Reading the interface between a minibinder and a cupin

The binder covers a largely nonpolar patch of strands, bordered by loops, on a cupin type-2 domain-containing protein. It is a 63-residue minibinder that lays its second and third helices across this surface. All structures and binding outcomes here are computed, not measured.

Target sequence: MYTRKLIAAVALAGLSLTAVSHNLFAEEPAATRETITPAFAEAIANVPGKKMTALIVEYAPGGKSPAHRHGQAFVVGYVLSGAIRSQVNNGEEKVFHAGEHWTENPGVHHTESENASATEPAKLLAIFVADSKDKQLVTFDSQ

Starting binder: MSKKEEAKKLYKRILKKAKKKGLKHRYRLAKNNYKTFLKKNPGDDENEEEVDLYMEVAELIFL

Structure prediction before any mutation:
């Protein structure tokens, strides 16, 4: 009889304290929200000094990137699956579906990039054309 | 040193720098990319071209 009551009290107290103390700072892990993997990186044979770099970006449902910049790179975002909500500078916010694309001119601010669905994952191909000497393709607003 | 060990050193440098500077989003994103790299390159048999690609992209995006 005592062992049953003690087990229940310990389990309840353990669950409450663990949940509160463990997760107050880290609500949703960024790693489950957005995943970046390389697709390719190639010198552009007929444009000396330029390189094309491509990434696959996957968003879990509701996933998003912080606002960011790509410096002097020219960028194409091409939707592979699902739907992506994208906004460049303070321009029109648009939703892009599989087979659709947007562009980001050198020097622009990619102010919104997110999965447009709360229930389905989304995937895009990000293609960068930049100087082969460029050392950074992404600078996030919040550091 | 193998290319895989070079890549591991690069990722550790990226993660240490992001953590020291408090760059939480960059840290988590780079850590997830590193986990993906390790899954695709589990042993001593390594595709040098793939390892080079991961290193190049990690420097351009996360460093």
């Amino acid at each position: 009889m005592y062992t049953r009551k003690l087990i229940a009290a310990v389990a309840l107290a353990g669950l409450s304290l663990t949940a509160v103390s463990h997760n107050l700072f880290a609500e949703e892990p960024a790693a489950t929200r957005e995943t970046i993997t390389p697709a390719f990186a190639e010198a552009i044979a007929n444009v000396p000094g330029k390189k094309m770099t491509a990434l696959i970006v996957e968003y879990a449902p509701g996933g998003k990137s912080p606002a960011h910049r790509h410096g002097q790179a020219f960028v194409v975002g091409y939707v592979l699956s699902g739907a992506i909500r994208s906004q460049v500078n303070n321009g029109e916010e648009k939703v892009f579906h599989a087979g659709e694309h947007w562009t980001e001119n050198p020097g622009v601010h990619h102010t919104e990039s997110e999965n447009a669905s709360a229930t389905e994952p989304a995937k895009l191909l990000a293609i960068f054309v930049a100087d082969s000497k460029d050392k950074q393709l992404v600078t996030f607003d919040s550091q | 040193m193998s290319k895989k060990e070079e890549a591991k050193k690069l990722y550790k440098r990226i993660l240490k720098k992001a953590k020291k500077k408090g760059l939480k989003h960059r840290y988590r994103l780079a850590k997830n990319n590193y986990k993906t790299f390790l899954k695709k390159n589990p042993g001593d048999d390594e595709n040098e071209e793939e390892v080079d690609l991961y290193m190049e992209v990690a420097e351009l995006i996360f460093l």

The first mutant swaps H to V at position 25 and N to M at position 32, in binder helix 2. H25 hydrogen-bonds to target E34 and rests against P66 and F140, while N32 hydrogen-bonds to target T35. These swaps are predicted to leave a far weaker binder. No reliable bound arrangement emerges. Losing the polar groups is a plausible cause, but neither swap can be blamed alone.

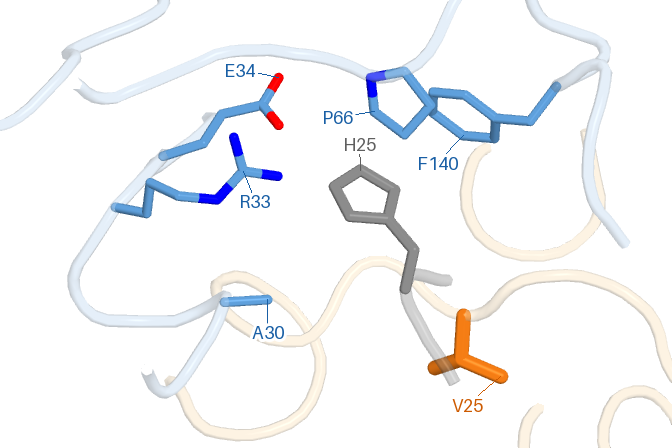
H to V at position 25, overlaid on the earlier pose near target E34, P66 and F140, with the old side chain gray, the new orange and target residues blue. Only one of the repeated predictions is pictured each time, with dashes for its possible hydrogen bonds; the discussion ignores those that don't recur across predictions.

Next come N to S at position 33 and T to V at position 36. N33 hydrogen-bonds to the backbone of target I36, and T36 touches target T37. This mutant is predicted to bind more avidly than the start, and becomes the running best. S33 keeps the bond and also nestles against I36, while V36 meets both T35 and T37. Together, the shorter and the less polar side chain may fit the strand more closely.

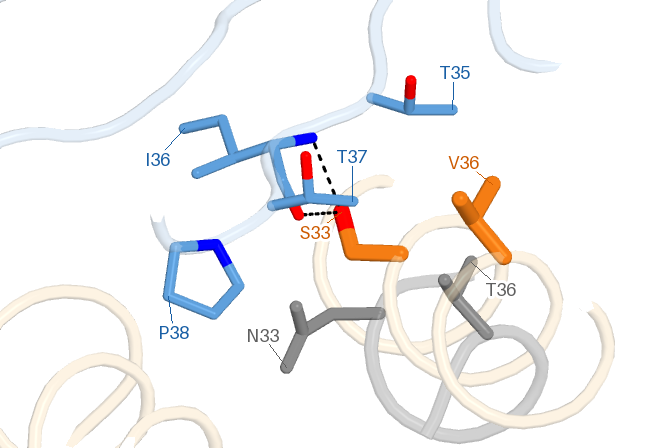
N to S at position 33 and T to V at position 36, beside target T35, I36 and T37.

Now take E to K at position 6, in helix 1, and V to T at position 51, in helix 3. Neither residue has a steady target partner. With both swaps present, the binder's hold is expected to tighten, and they are carried forward. The new residues also stay off the target, so their contacts offer no explanation. Elsewhere, binder K19 and Y27 now reach target F25, and R28 reaches target E28.

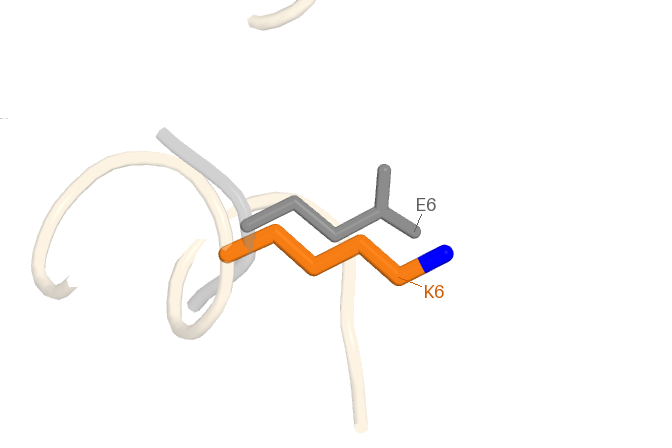
E to K at position 6, with no target residue near enough to draw.

Consider V to M at position 36 with L to I at position 53. V36 touches target T37, and L53, in helix 3, covers target P38, F40 and A41. Introduce these and you get a large decline in predicted binding. M36 still meets T37, but I53 misses A41, and binder V57 loses target L55. Isoleucine's earlier branching may seat helix 3 poorly, though methionine could share the blame.

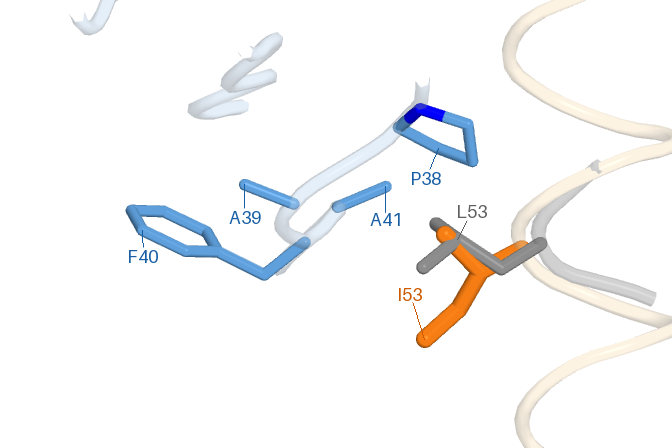
L to I at position 53, beside target P38, F40 and A41.

Further along helix 3, we swap E to Q at position 56 and V to W at position 57. E56 forms a salt bridge with target K51, and V57 sits against target P38 and L55. Relative to the running best, modelled binding deteriorates sharply. Neutral Q56 only grazes A41 and K51, while W57 spreads onto I36 and T37. The lost charge pair, crowding by the large ring, or both may outweigh the extra contact.

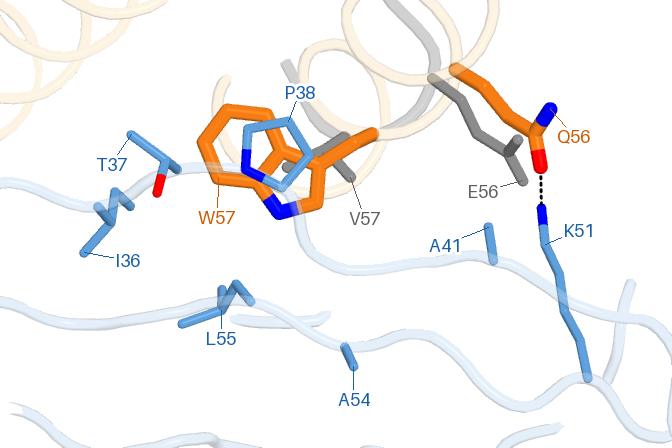
E to Q at position 56 and V to W at position 57, near target P38, K51 and L55.

Back in helix 2, the swap is R to E at position 26, where arginine hydrogen-bonds to target Q143. It is predicted to leave a stronger binder, and joins the running best. E26 lies against target F140, and binder N32 gains a hydrogen bond to target E28, while L23 and H25 let go of Q143. A shorter or negative side chain may suit this spot, although no salt bridge appears.

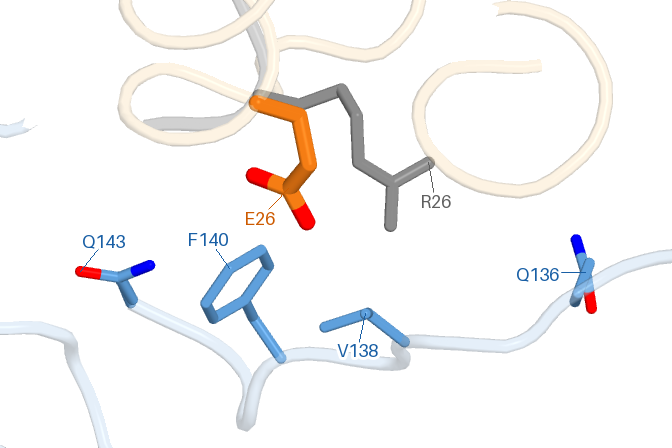
R to E at position 26, near target Q136, F140 and Q143.

Another mutant pairs L to V at position 29 with F to L at position 62. L29 contacts target E34, I36 and F140, and F62 also leans on I36. The mutant is expected to bind less avidly than the running best. V29 falls short of F140, and L62 has no lasting partner. Both side chains shrink, which probably leaves the nonpolar surface less well covered.

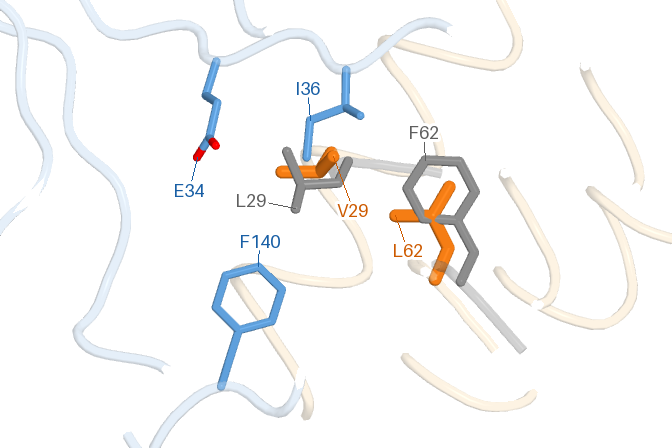
L to V at position 29 and F to L at position 62, around target E34, I36 and F140.

Now try V to Q at position 36 and L to F at position 53, replacing the residues over target T37 and over P38, F40 and A41. With these present, the modelled hold loosens greatly. Q36 adds target T35 and F53 adds A39, yet binder I61 loses target L137, and R28 and N32 lose target E28. The bulkier pair may shift the whole binder, trading distant contacts for local ones.

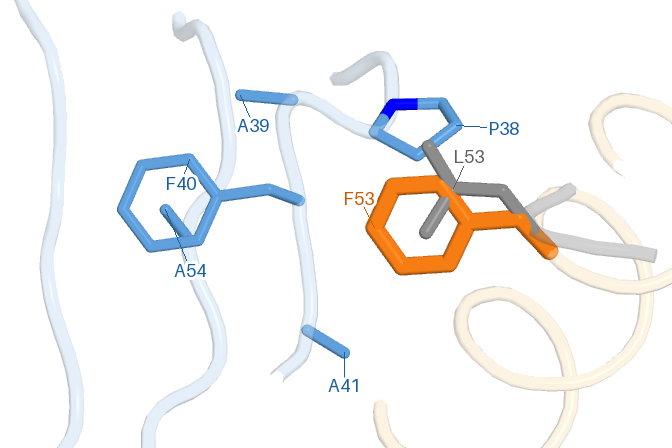
L to F at position 53, beside target P38, A39, F40 and A41.

Take N to G at position 32. The asparagine hydrogen-bonds to target E28 and the backbone of E34, and touches T35. Introduce glycine and you get a decline in computed binding. G32 keeps none of those contacts. The missing amide is the likely reason, and glycine may also make the helix less stable.

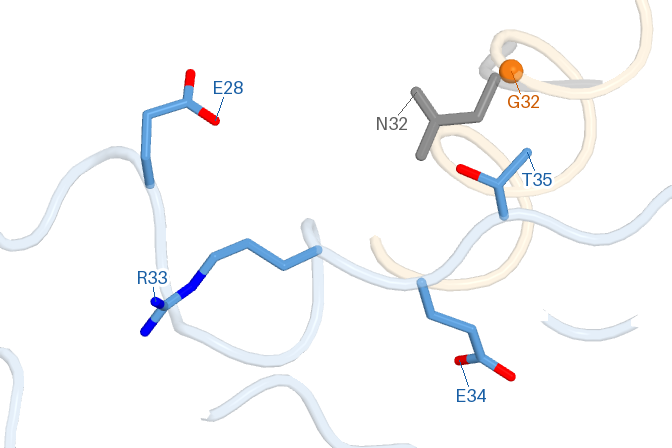
N to G at position 32, near target E28, E34 and T35.

In helix 3, we swap L to Y at position 60. Leucine rests on target K135 and L137, and its backbone hydrogen-bonds to that of L137. Against the running best, predicted binding deteriorates. Y60 keeps the same partners and the backbone bond, so the contacts do not explain the result. Perhaps the rigid ring fits this loop less comfortably.

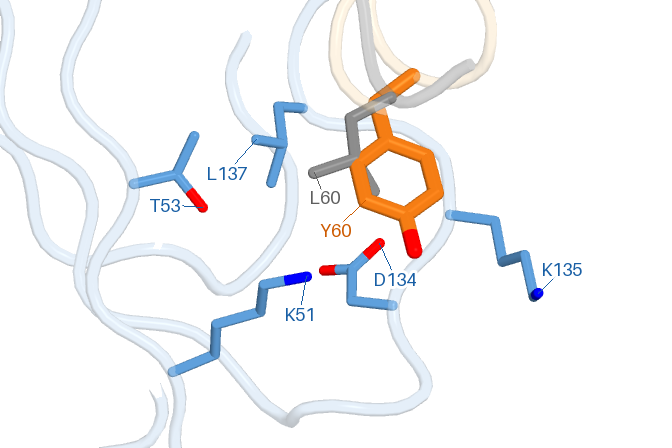
L to Y at position 60, beside target K135 and L137.

Next are G to F at position 22, a loop residue with no regular target contact, and N to Y at position 32, the partner of target E28, E34 and T35. These swaps are expected to leave a weaker binder. F22 merely brushes target L24. Y32 lies against R33 and T35 without the hydrogen bonds, and binder I61 loses target L137. Aromatic packing may be a poor substitute for those bonds, though this mutant does not isolate it.

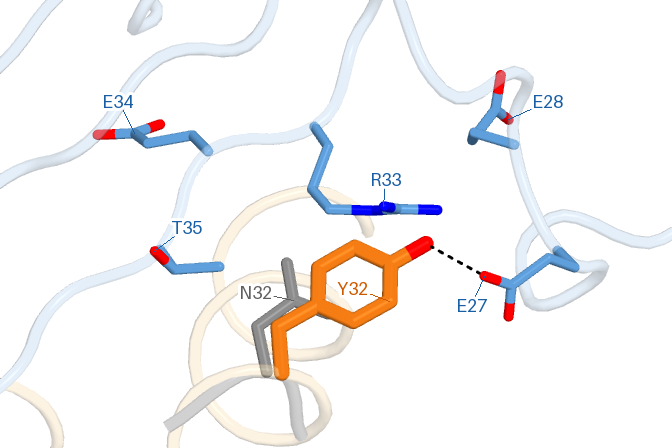
N to Y at position 32, near target E28, R33, E34 and T35.

Consider E to K at position 26, where glutamate lies against target F140. This mutant is predicted to bind less avidly than the running best. K26 leaves F140 and only skims Q136. Since glutamate outperforms both arginine and lysine in the predictions, the site appears to disfavor long, positive side chains.

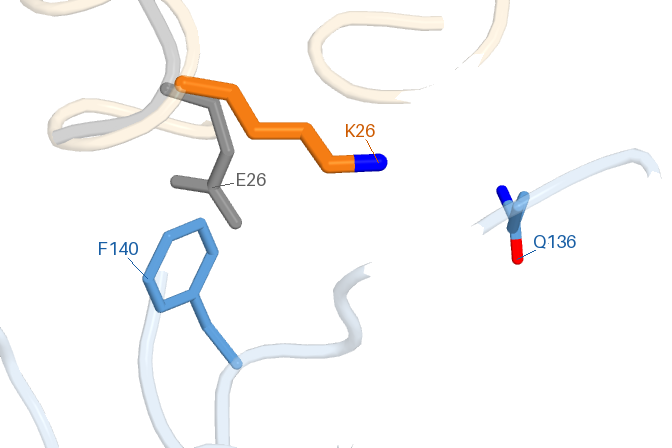
E to K at position 26, with the old binder overlaid on the new pose near target Q136 and F140.

Now swap L to Y at position 23 and H to L at position 25. Loop residue L23 has no steady partner at this stage, while H25 bonds to target E34 and touches P66 and F140. With both swaps present, the hold is predicted to loosen drastically. The binder finds no dependable placement. Leucine cannot supply histidine's hydrogen bond, a likely contributor, although tyrosine's share is unknown.

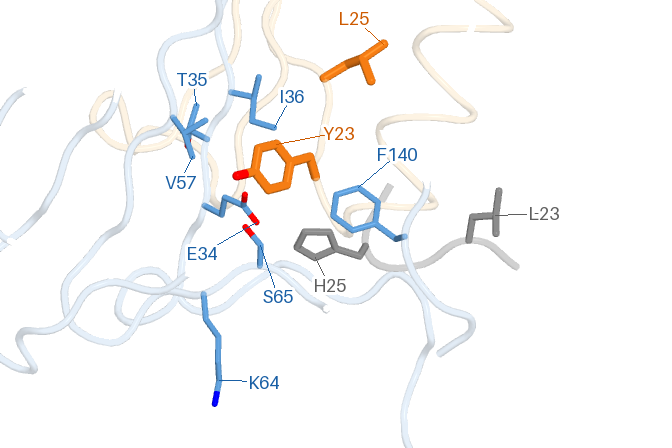
L to Y at position 23 and H to L at position 25, overlaid on the earlier pose near target E34, K64 and F140.

Take R to G at position 28, where arginine leans on target E28. Introduce it and you get essentially no shift in predicted binding, so the running best keeps arginine. G28 makes no lasting contact, and binder N32 loses its bond to E28, while H25 gains packing against target E34. Contact with E28 thus seems dispensable, suggesting that N32 matters more for E34 and T35.

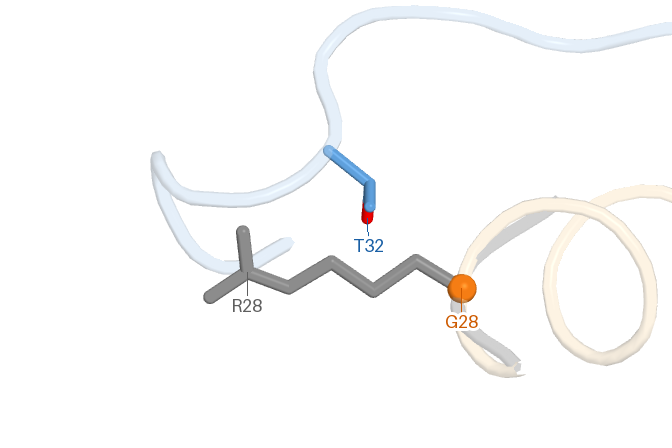
R to G at position 28, with the old binder overlaid on the new pose near target T32.

Another mutant combines K to M at position 19 with H to G at position 25. K19, in helix 1, no longer touches the target steadily, and H25 engages target E34, P66 and F140. Relative to the running best, computed binding deteriorates severely. M19 reaches target F25 and binder R28 forms a salt bridge with target E28, but G25 retains only a glancing touch on P66. These gains probably cannot replace histidine's bond and ring.

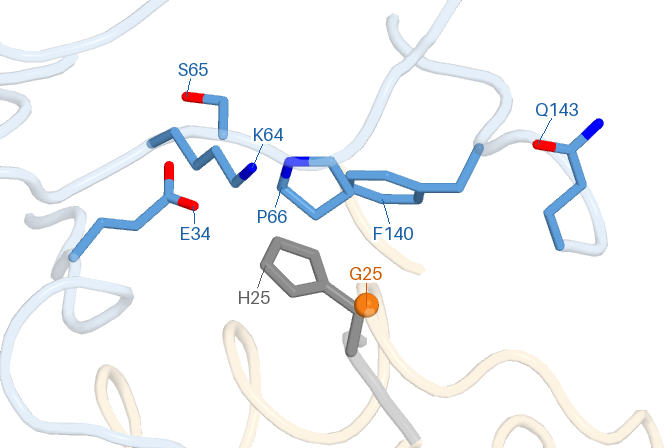
H to G at position 25, near target E34, P66 and F140.

Within helix 2, swap E to P at position 26 and V to I at position 36, which touch target F140 and T37 respectively. The pair is predicted to leave a much weaker binder, with no trustworthy bound structure. Proline lacks a backbone NH and may disturb the helix beside H25, while isoleucine may crowd the strand. Their effects cannot be separated.

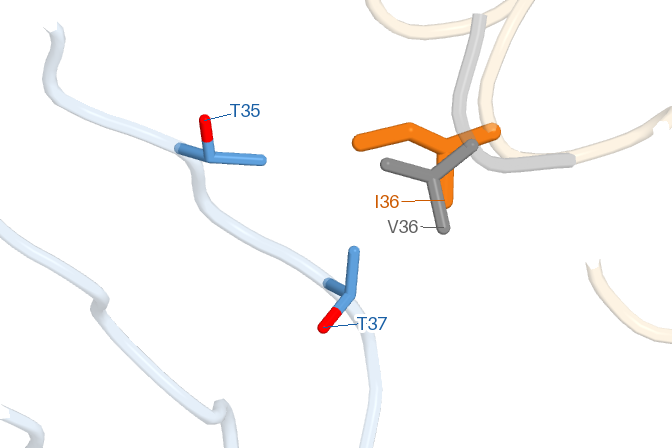
V to I at position 36, overlaid on the earlier pose beside target T35 and T37.

Consider K to F at position 24, where the binder's lysine rests against target L24. This mutant is expected to bind less avidly than the running best. The phenylalanine keeps L24 and adds target F25, so the contacts alone do not account for the decline.

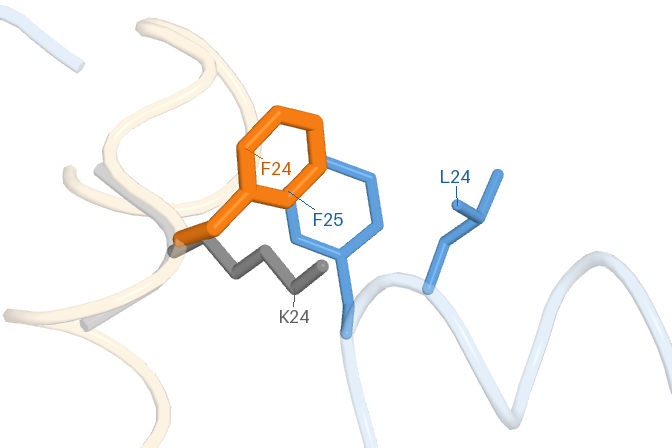
K to F at position 24, beside target L24 and F25.

The best design overall carries E to K at position 6, R to E at position 26, N to S at position 33, T to V at position 36 and V to T at position 51. It is predicted to bind far better than the start, with a confidently modelled interface.

Final binder: MSKKEKAKKLYKRILKKAKKKGLKHEYRLAKNSYKVFLKKNPGDDENEEETDLYMEVAELIFL

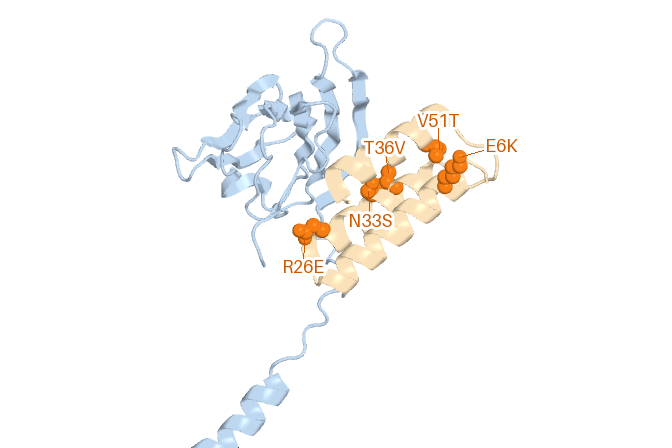
The final complex, with the target pale blue, the binder pale orange and side chains that differ from the start as orange spheres.

What does this target want? In helix 2, the predictions favor well-placed polar groups: histidine at 25 against target E34, P66 and F140, asparagine at 32 along E34 and T35, and glutamate rather than a positive residue at 26. Every mutant lacking H25 fares far worse, although each carries a second swap. Small serine at 33 and valine at 36 are favored as a pair over target I36 and T37.

Across the nonpolar patch, the predictions favor keeping binder L29, L53, V57, L60 and F62, with E56 facing target K51. Apart from L60, that evidence comes from paired swaps, and the interface residues Y54 and I61 are untested. The predictions argue against trimming this packing, putting proline in helix 2, or adding aromatic bulk merely to touch more of the target.